Q: One arginine stands out on this target, a sulfurtransferase from Gammaproteobacteria: it sits near the start of a helix, with an isoleucine right after it. Which residue is it, and what faces it in the starting minibinder?
Target sequence: MGLLINGEEVLTDEYGYLIHSSDWHENIATVIAEEEAITLVKDHWHVIYLLRNFYQQYHKTPPIRILVNQLAVQIGSEKANSLYLNNLFPKGVLKQASKLAGLPRPARCM
Starting binder: PSEEEEVDEYIEKALEELKKVDAKDDKAWDKVDDEFDAEFYELFPDDDEAILKFYKRVAEVRKQ

Computed backbone of the complex, before any changes:
């Protein structure tokens, strides 16, 4: 399977997750978002980069509670909550955000 | 014992088991790591500092 970005094929698995996380760039996230029926706004990008940074440090996907706490640093604790994250990623916060971030399919979908 | 002491004891237990795994064998490593990660969450569900400490310690051991 693959995505075609500027004439270059980027490999994905059958669920749309990148085979090689190092191939990721923002245009790939935009193409994946169209498939996921998500219109990317600023806070989607905040979450995407939080996940990529966490994965670089820990080689893991954070639990939702930790993601919310880290997001609150950027957008404020009144706005950063699990309901807001579910609105941003209606089919599963970690599932959809990891796909958009070019990270492996999460073992925990919390 | 305090929760902090229980967390530290659990982390050391998990690290001792992970050190027995060949760090070059990603499947074996992830299997053991995922099992401790799941139990950690059940034992200390509201302790964000504890789980980040665990993740940091695991990452440090894996690099060795």
């Amino acid at each position: 399977m693959g995505l075609l970005i500027n004439g270059e094929e980027v490999l994905t698995d059958e669920y749309g997750y990148l085979i090689h996380s190092s191939d990721w760039h923002e245009n790939i996230a935009t193409v994946i978002a169209e498939e996921e029926a998500i219109t990317l706004v600023k806070d989607h990008w905040h979450v995407i980069y939080l996940l990529r940074n966490f994965y670089q440090q820990y080689h893991k996907t954070p639990p939702i509670r930790i993601l919310v706490n880290q997001l609150a640093v950027q957008i404020g604790s009144e706005k950063a909550n699990s309901l807001y994250l579910n609105n941003l990623f209606p089919k599963g916060v970690l599932k959809q955000a990891s796909k958009l971030a070019g990270l492996p399919r999460p073992a925990r979908c919390m | 014992p305090s929760e902090e002491e229980e967390v530290d004891e659990y982390i050391e237990k998990a690290l001792e088991e992970l050190k027995k795994v060949d760090a070059k064998d990603d499947k074996a490593w992830d299997k053991v790591d995922d099992e401790f990660d799941a139990e950690f969450y059940e034992l200390f569900p509201d302790d964000d500092e504890a789980i980040l400490k665990f993740y940091k310690r695991v990452a440090e051991v894996r690099k060795q």

A: It is the target's Arg65, next to Ile66. The binder's Asp48, at the start of its third helix, forms a salt bridge with Arg65, touches Ile66 and hydrogen-bonds to Asn69. Nearby on the target lie Phe54, Tyr58, Lys60 and Pro63. Both the structures and the effects on binding are computed from models, and no experiment has tested them.

Q: Trial 1 is D33P/Y41N/L52Y, two positions on helix 2 and one on helix 3. How does it fare?

A: D33P/Y41N/L52Y underperforms the starting design in silico, so the start remains the incumbent. There, Asp33 pairs with the target's Lys60, Tyr41 rests on Met110, and Leu52 nestles among Phe54, Tyr58 and Ile66. The model settles on no clear placement for the variant, so its new contacts can't be read. One likely factor is the loss of Asp33's negative charge opposite Lys60.

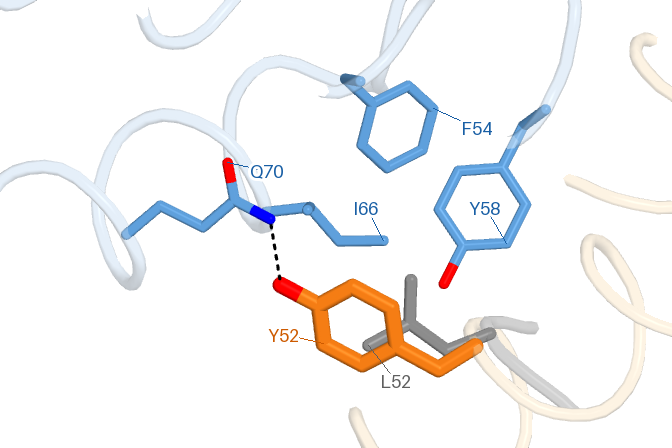
Trial 1, L52Y: the old side chain is gray, the new one orange, and the target's Phe54, Tyr58, Ile66 and Gln70 are blue. Here and below, any dashes link polar atoms that lie close in one sampled model; some don't hold up in repeat predictions, and the text doesn't count them.

Q: Trial 2 is D46W/I51S/Y55D, with position 46 in the loop before helix 3 and the others on that helix. What happens?

A: D46W/I51S/Y55D underperforms by a wide margin in silico, and the incumbent stays. In the incumbent, Asp46 only grazes the target's Arg65, Ile51 sits on Ile66, and Tyr55 covers Phe54, Tyr58 and Lys60. The variant's placement is too uncertain to interpret. Perhaps the small polar serine and charged aspartate suit this largely greasy patch poorly.

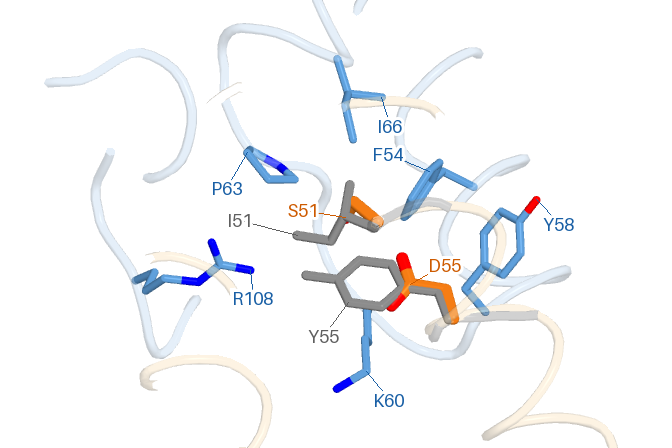
Trial 2, Y55D and I51S, with the variant laid onto the earlier design's pose beside the target's Phe54, Tyr58, Lys60, Pro63, Ile66 and Arg108.

Q: Trial 3 is E35R/D37E/Y41L, all on helix 2. Where does that land?

A: E35R/D37E/Y41L outperforms the incumbent in silico and replaces it, so all three swaps carry forward. Glu37 keeps Asp37's salt bridge with the target's Lys60 and also lies against that residue. Leu41 gives up Tyr41's contact with Met110 for a light touch on Pro63 and Arg65, while the binder's unchanged Tyr55 gains Pro63. Position 35 has no steady contact in either design. Glutamate's extra length may help at 37, but the trial doesn't separate the three swaps.

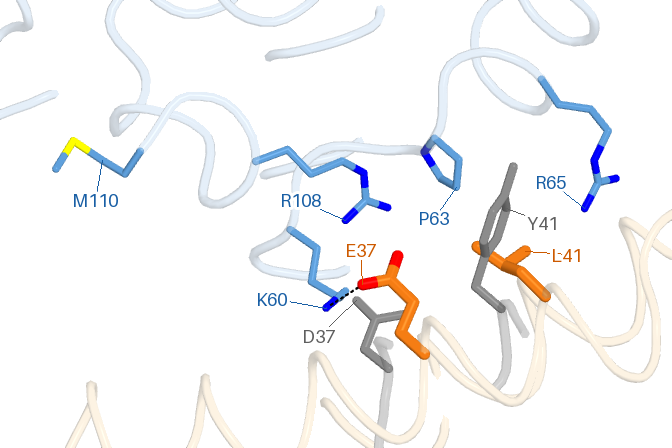
Trial 3, Y41L and D37E, beside the target's Lys60, Pro63, Arg65, Arg108 and Met110.

Q: Trial 4 is L52K/Y55Q/K56T, all on helix 3. Does it beat the new incumbent?

A: No: L52K/Y55Q/K56T falls far short in silico, and the incumbent holds. It loses a leucine that rests on the target's Phe54 and Tyr58, and a tyrosine that reaches Phe54, Tyr58, Lys60 and Pro63. Lys56 only brushes Tyr58. With no dependable pose for the variant, the best inference is that lysine and glutamine are too polar for this patch.

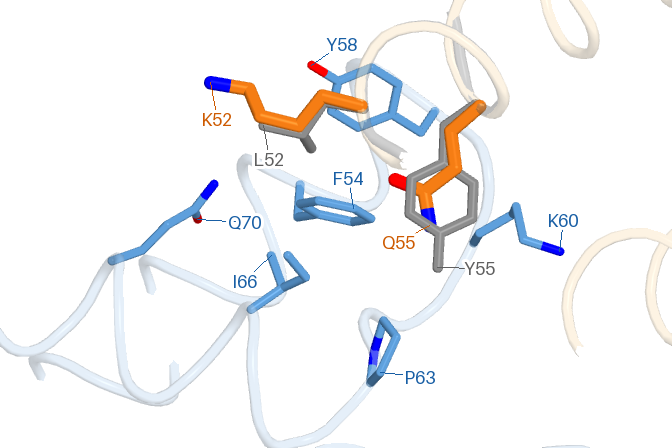
Trial 4, Y55Q and L52K, with the variant laid onto the earlier design's pose beside the target's Phe54, Tyr58, Lys60, Pro63, Ile66 and Gln70.

Q: Trial 5 is D46E/L52D/K56R, one loop position and two on helix 3. What is the prediction?

A: D46E/L52D/K56R underperforms in silico, leaving the incumbent in place. Asp52 swaps Leu52's greasy contact with the target's Phe54 and Tyr58 for a hydrogen bond to Tyr58. Arg56 touches Tyr58 as lightly as Lys56 did, and Glu46 loses a faint contact with Arg65. Elsewhere, the binder's Asp48 loses Arg65, Ile66 and Asn69, while Glu37 gains Pro63 and a salt bridge with Arg108, and Leu41 gains Ile66. A charge in place of leucine is a plausible cost.

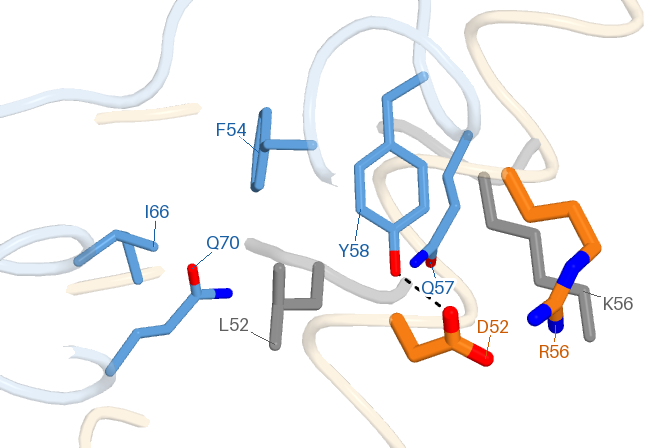
Trial 5, L52D and K56R, beside the target's Phe54, Gln57, Tyr58, Ile66 and Gln70.

Q: Trial 6 is E37Q/I51L/Y55R, spanning helices 2 and 3. How does it compare?

A: E37Q/I51L/Y55R is much weaker than the incumbent in silico and is not kept. The incumbent's Glu37 pairs with the target's Lys60, Ile51 covers Ile66, and Tyr55 spans Phe54, Tyr58, Lys60 and Pro63. The variant yields no trustworthy interface to compare. Trading Tyr55's aromatic ring for a charged arginine may be part of the problem, though the swaps can't be separated.

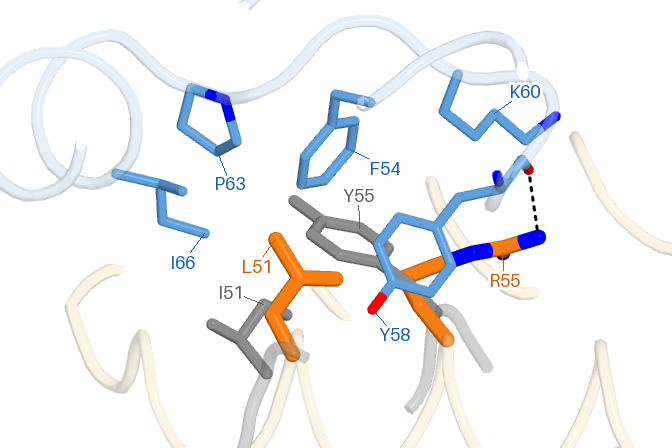
Trial 6, Y55R and I51L, beside the target's Phe54, Tyr58, Lys60, Pro63 and Ile66.

Q: Trial 7 is E37Q/D48Q/A59M, with position 59 further along helix 3. What does it do?

A: E37Q/D48Q/A59M underperforms in silico, so the incumbent stays. This time the contacts are readable. Gln37 merely skims the target's Lys60, without the salt bridge. Gln48 still meets Ile66 and hydrogen-bonds to Asn69, but loses its salt bridge with Arg65. Met59 touches Tyr58, as Ala59 did. Removing two negative charges that face basic residues probably hurts.

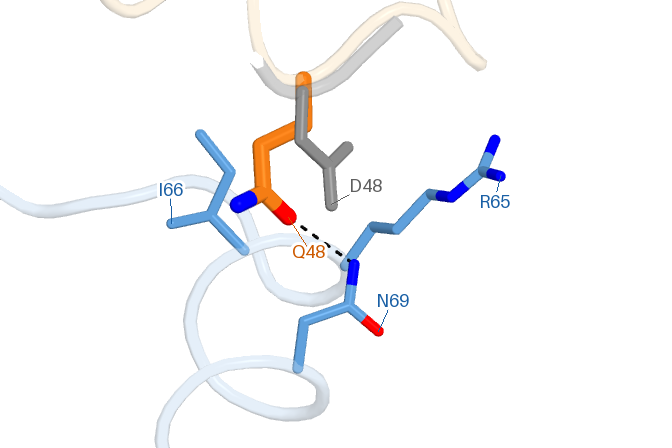
Trial 7, D48Q, beside the target's Arg65, Ile66 and Asn69.

Q: Trial 8 is A23P/Y55I/A59L, one loop position and two on helix 3. Better or worse?

A: A23P/Y55I/A59L outperforms the incumbent in silico, and all three swaps carry forward. Ile55 keeps the target's Tyr58, Lys60 and Pro63 but lets go of Phe54. Leu59 holds Tyr58 and adds His59, and its larger greasy side chain may help. Position 23 has no steady contact before or after. Elsewhere on the binder, Glu37 gains Pro63, and the backbones of Leu41 and Phe44 gain hydrogen bonds to Arg65.

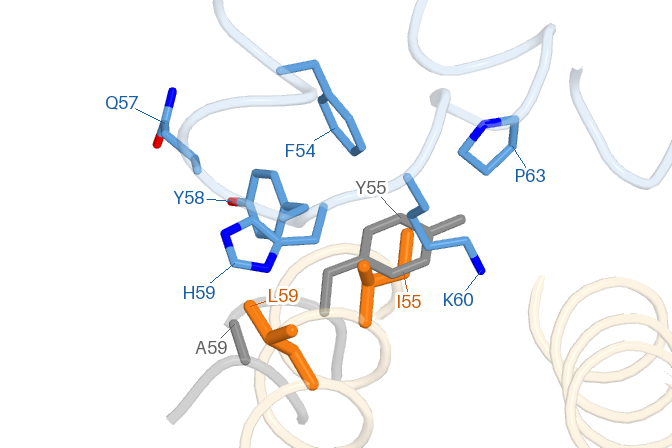
Trial 8, Y55I and A59L, beside the target's Phe54, Gln57, Tyr58, His59, Lys60 and Pro63.

Q: Trial 9 is D34E/D48E/L59G, one position on helix 2 and two on helix 3. Does keeping the charge at 34 and 48 preserve the result?

A: D34E/D48E/L59G underperforms heavily in silico, and the incumbent remains. Glu34 keeps both the contact and the salt bridge with the target's Arg108. Glu48 retains Ile66 and Asn69 but not the salt bridge with Arg65. Gly59 scarcely reaches Tyr58 and His59, probably because it has no side chain to cover them. The backbone hydrogen bonds from Leu41 and Phe44 to Arg65 also vanish, while Ile55 gains Phe54 and Lys63 gains His59.

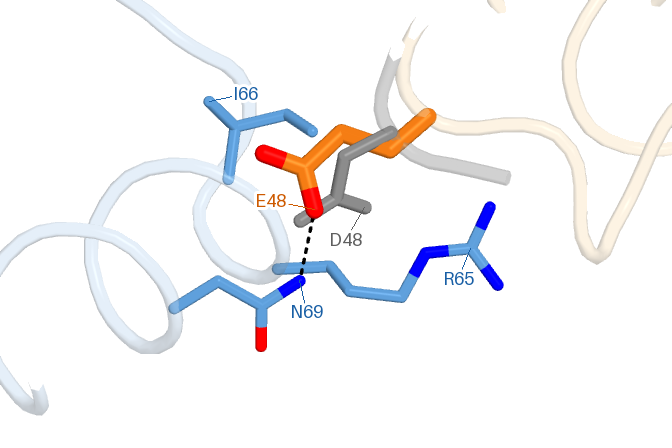
Trial 9, D48E, beside the target's Arg65, Ile66 and Asn69.

Q: Trial 10 is D46N/I51V/F54Y, one loop position and two on helix 3. What follows?

A: D46N/I51V/F54Y outperforms the incumbent in silico, so its three swaps join the design. Val51 still covers the target's Ile66, as Ile51 did. Asn46 drops a faint brush with Arg65, and the binder's position 54 has no steady target contact either way. These contacts don't explain the gain.

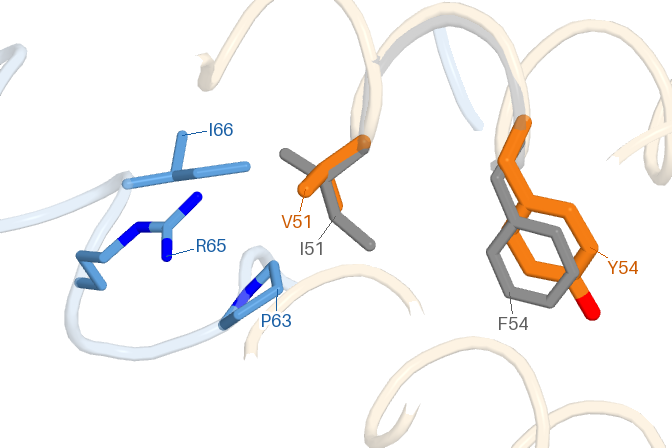
Trial 10, I51V and F54Y, beside the target's Pro63, Arg65 and Ile66.

Q: Trial 11 is P45W/D48W/V51L, with position 45 in the loop and the others on helix 3. Is there a change of incumbent?

A: There isn't: P45W/D48W/V51L does far worse in silico. The incumbent's Pro45 makes a backbone hydrogen bond to the target's Arg65, Asp48 contacts Arg65, Ile66 and Asn69, and Val51 rests on Ile66. The model can't place the variant reliably. Bulky, uncharged tryptophan cannot replace Asp48's charge opposite Arg65, which may contribute.

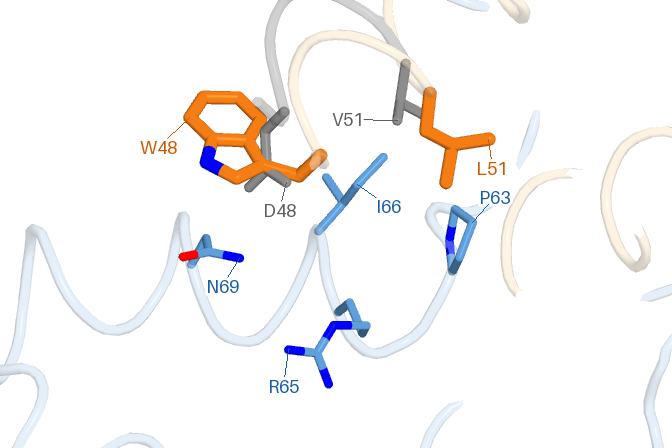
Trial 11, D48W and V51L, beside the target's Pro63, Arg65, Ile66 and Asn69.

Q: Trial 12 is D48Q/I55V/L59R, all on helix 3. How does this one turn out?

A: D48Q/I55V/L59R underperforms by a large margin in silico and is dropped. At stake are Asp48's salt bridge with the target's Arg65, Ile55's coverage of Tyr58, Lys60 and Pro63, and Leu59's hold on Tyr58 and His59. The variant's own contacts are too uncertain to read. Losing the charge at 48 is one likely cost, but the trial cannot isolate it.

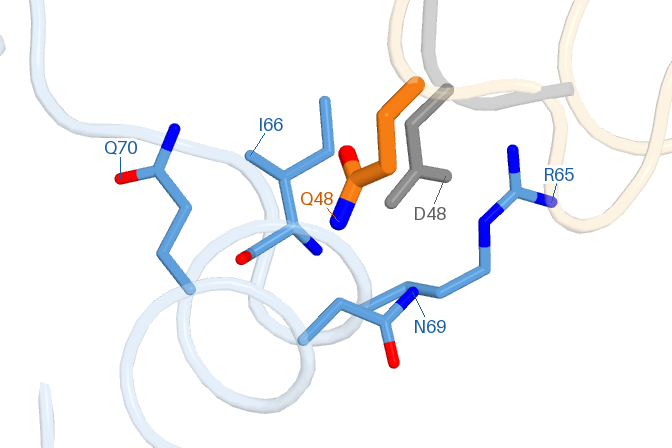
Trial 12, D48Q, with the variant laid onto the earlier design's pose beside the target's Arg65, Ile66, Asn69 and Gln70.

Q: Trial 13 is F44H/D47Q/L59M, two loop positions and one on helix 3. What is the verdict?

A: F44H/D47Q/L59M lands far below the incumbent in silico. Yet His44 keeps the backbone hydrogen bond to the target's Arg65, Gln47 grazes Arg65 as Asp47 did, and Met59 still covers Tyr58 and His59. The binder's Lys63 even gains His59. The contacts leave the drop unexplained.

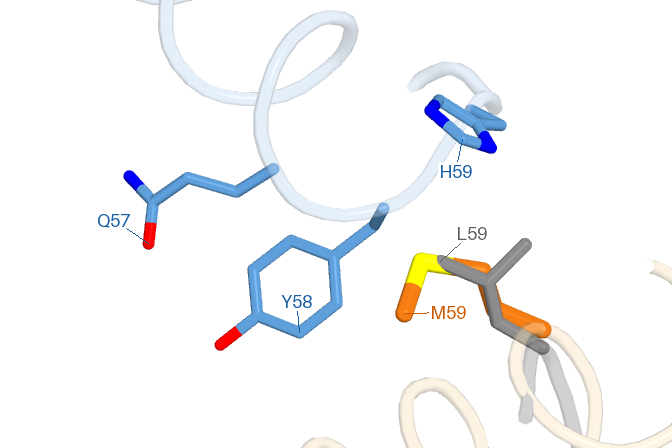
Trial 13, L59M, beside the target's Gln57, Tyr58 and His59.

Q: Trial 14 is D30N/D34F/L41Q, all on helix 2. Where does it rank?

A: D30N/D34F/L41Q underperforms in silico, and the incumbent is unchanged. Phe34 lies against the target's Ala107 and Arg108 but cannot form Asp34's salt bridge with Arg108. Gln41 keeps Pro63 but loses Arg65, including the backbone hydrogen bond. Asn30 shifts a slight touch from Arg108 to Ala107, and the binder's Glu37 gains a salt bridge with Arg108. The lost charge at 34 may outweigh that gain.

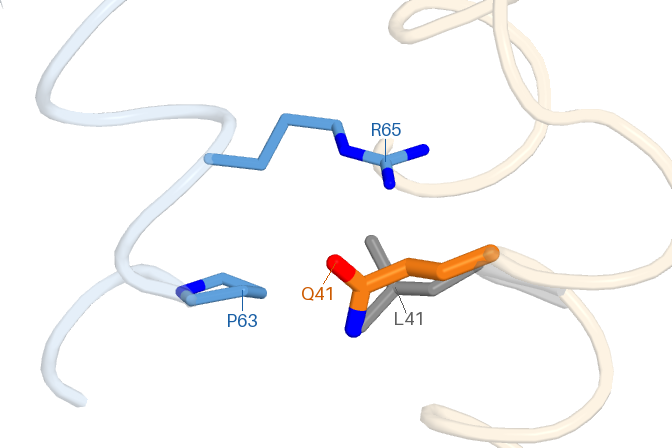
Trial 14, L41Q, beside the target's Pro63 and Arg65.

Q: Trial 15 is D33E/P45L/L52T, touching helix 2, the loop and helix 3. What is predicted?

A: D33E/P45L/L52T underperforms badly in silico, so nothing carries forward. The incumbent's Asp33 pairs with the target's Lys60, Pro45's backbone hydrogen-bonds to Arg65, and Leu52 fills the space by Phe54, Tyr58 and Ile66. No firm binding arrangement emerges for the variant. Threonine is smaller and more polar than leucine, a plausible weakness at 52.

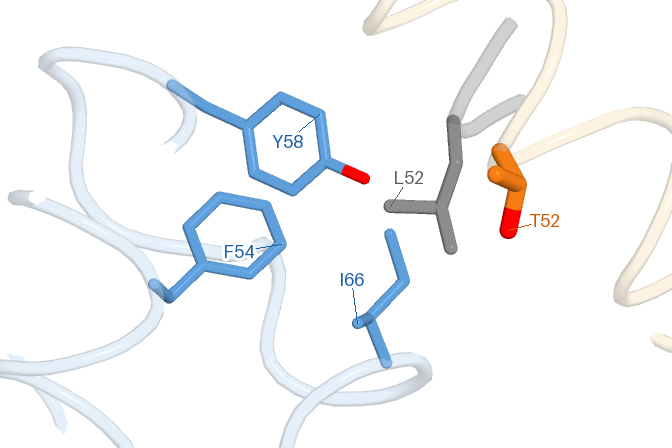
Trial 15, L52T, beside the target's Phe54, Tyr58 and Ile66.

Q: Trial 16 is E37D/F44L/K63L, covering helix 2, the loop and the far end of helix 3. How does it do?

A: E37D/F44L/K63L underperforms in silico, and the incumbent stands. Asp37 keeps the salt bridge with the target's Lys60 and adds one with Arg108, but loses Pro63, perhaps because it is shorter. Leu44 preserves the backbone hydrogen bond to Arg65, and Leu63 loses a faint touch on His59. With a salt bridge gained, the contacts don't clearly account for the result.

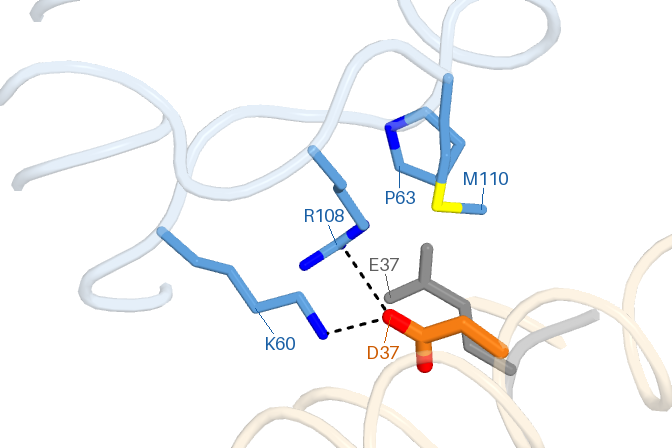
Trial 16, E37D, beside the target's Lys60, Pro63, Arg108 and Met110.

Q: Trial 17 is L41Y/P45L/D48E, one position each on helix 2, the loop and helix 3. Does it displace the incumbent?

A: L41Y/P45L/D48E falls well short in silico and does not. The incumbent's Leu41 meets the target's Pro63 and Arg65, its backbone and Pro45's both hydrogen-bond to Arg65, and Asp48 holds Arg65, Ile66 and Asn69. The variant has no pose firm enough to compare. Glutamate keeps the negative charge at 48, so charge alone doesn't explain the drop.

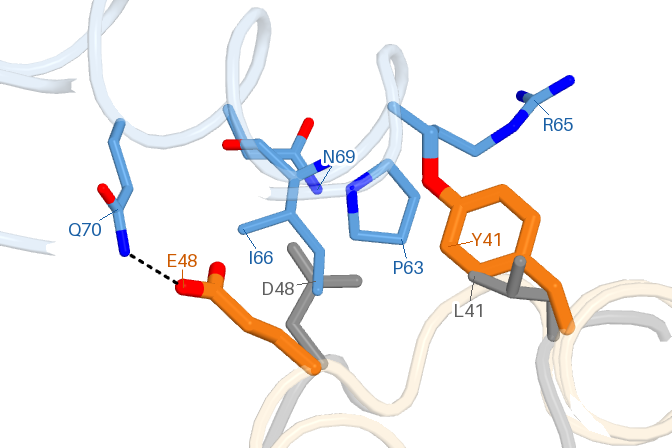
Trial 17, L41Y and D48E, beside the target's Pro63, Arg65, Ile66, Asn69 and Gln70.

Q: Which design is best overall, then?

A: The one from trial 10, which carries the swaps of trials 3, 8 and 10. It far outperforms the starting design in silico.
Best design: PSEEEEVDEYIEKALEELKKVDPKDDKAWDKVDDRFEAEFLELFPNDDEAVLKYIKRVLEVRKQ

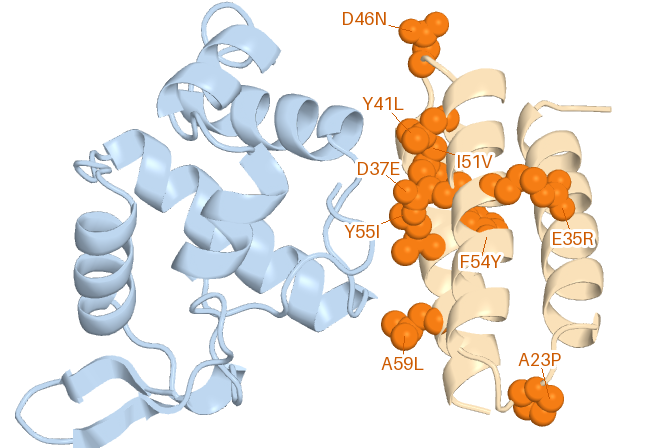
The whole final complex, with the target pale blue, the binder pale orange, and the side chains that differ from the start shown as orange spheres.

Q: What does this target want from a binder?

A: The predictions favor negative charge facing the target's basic residues: Asp33 and Glu37 toward Lys60, Asp34 toward Arg108, and Asp48 toward Arg65. Asp48 looks the most demanding. Glutamine and glutamate there each lose the salt bridge wherever the contacts can be read, and no replacement wins, though every one came with other swaps.

They also favor a greasy face on helix 3. Leu52 suits Phe54, Tyr58 and Ile66, and none of tyrosine, lysine, aspartate or threonine improves on it in its trial. Position 55 does best as isoleucine, while aspartate, glutamine and arginine all appear in trials that fall far behind. Valine at 51 and leucine at 59 belong to winning sets, as does leucine at 41 on helix 2. In the loop, Pro45 is best left alone, since every trial that changes it does far worse.

So avoid polar or charged side chains in the greasy patch, and avoid neutralizing the acids. Treat each position's share as uncertain, because the swaps always came in threes, and similar contacts did not always mean similar results.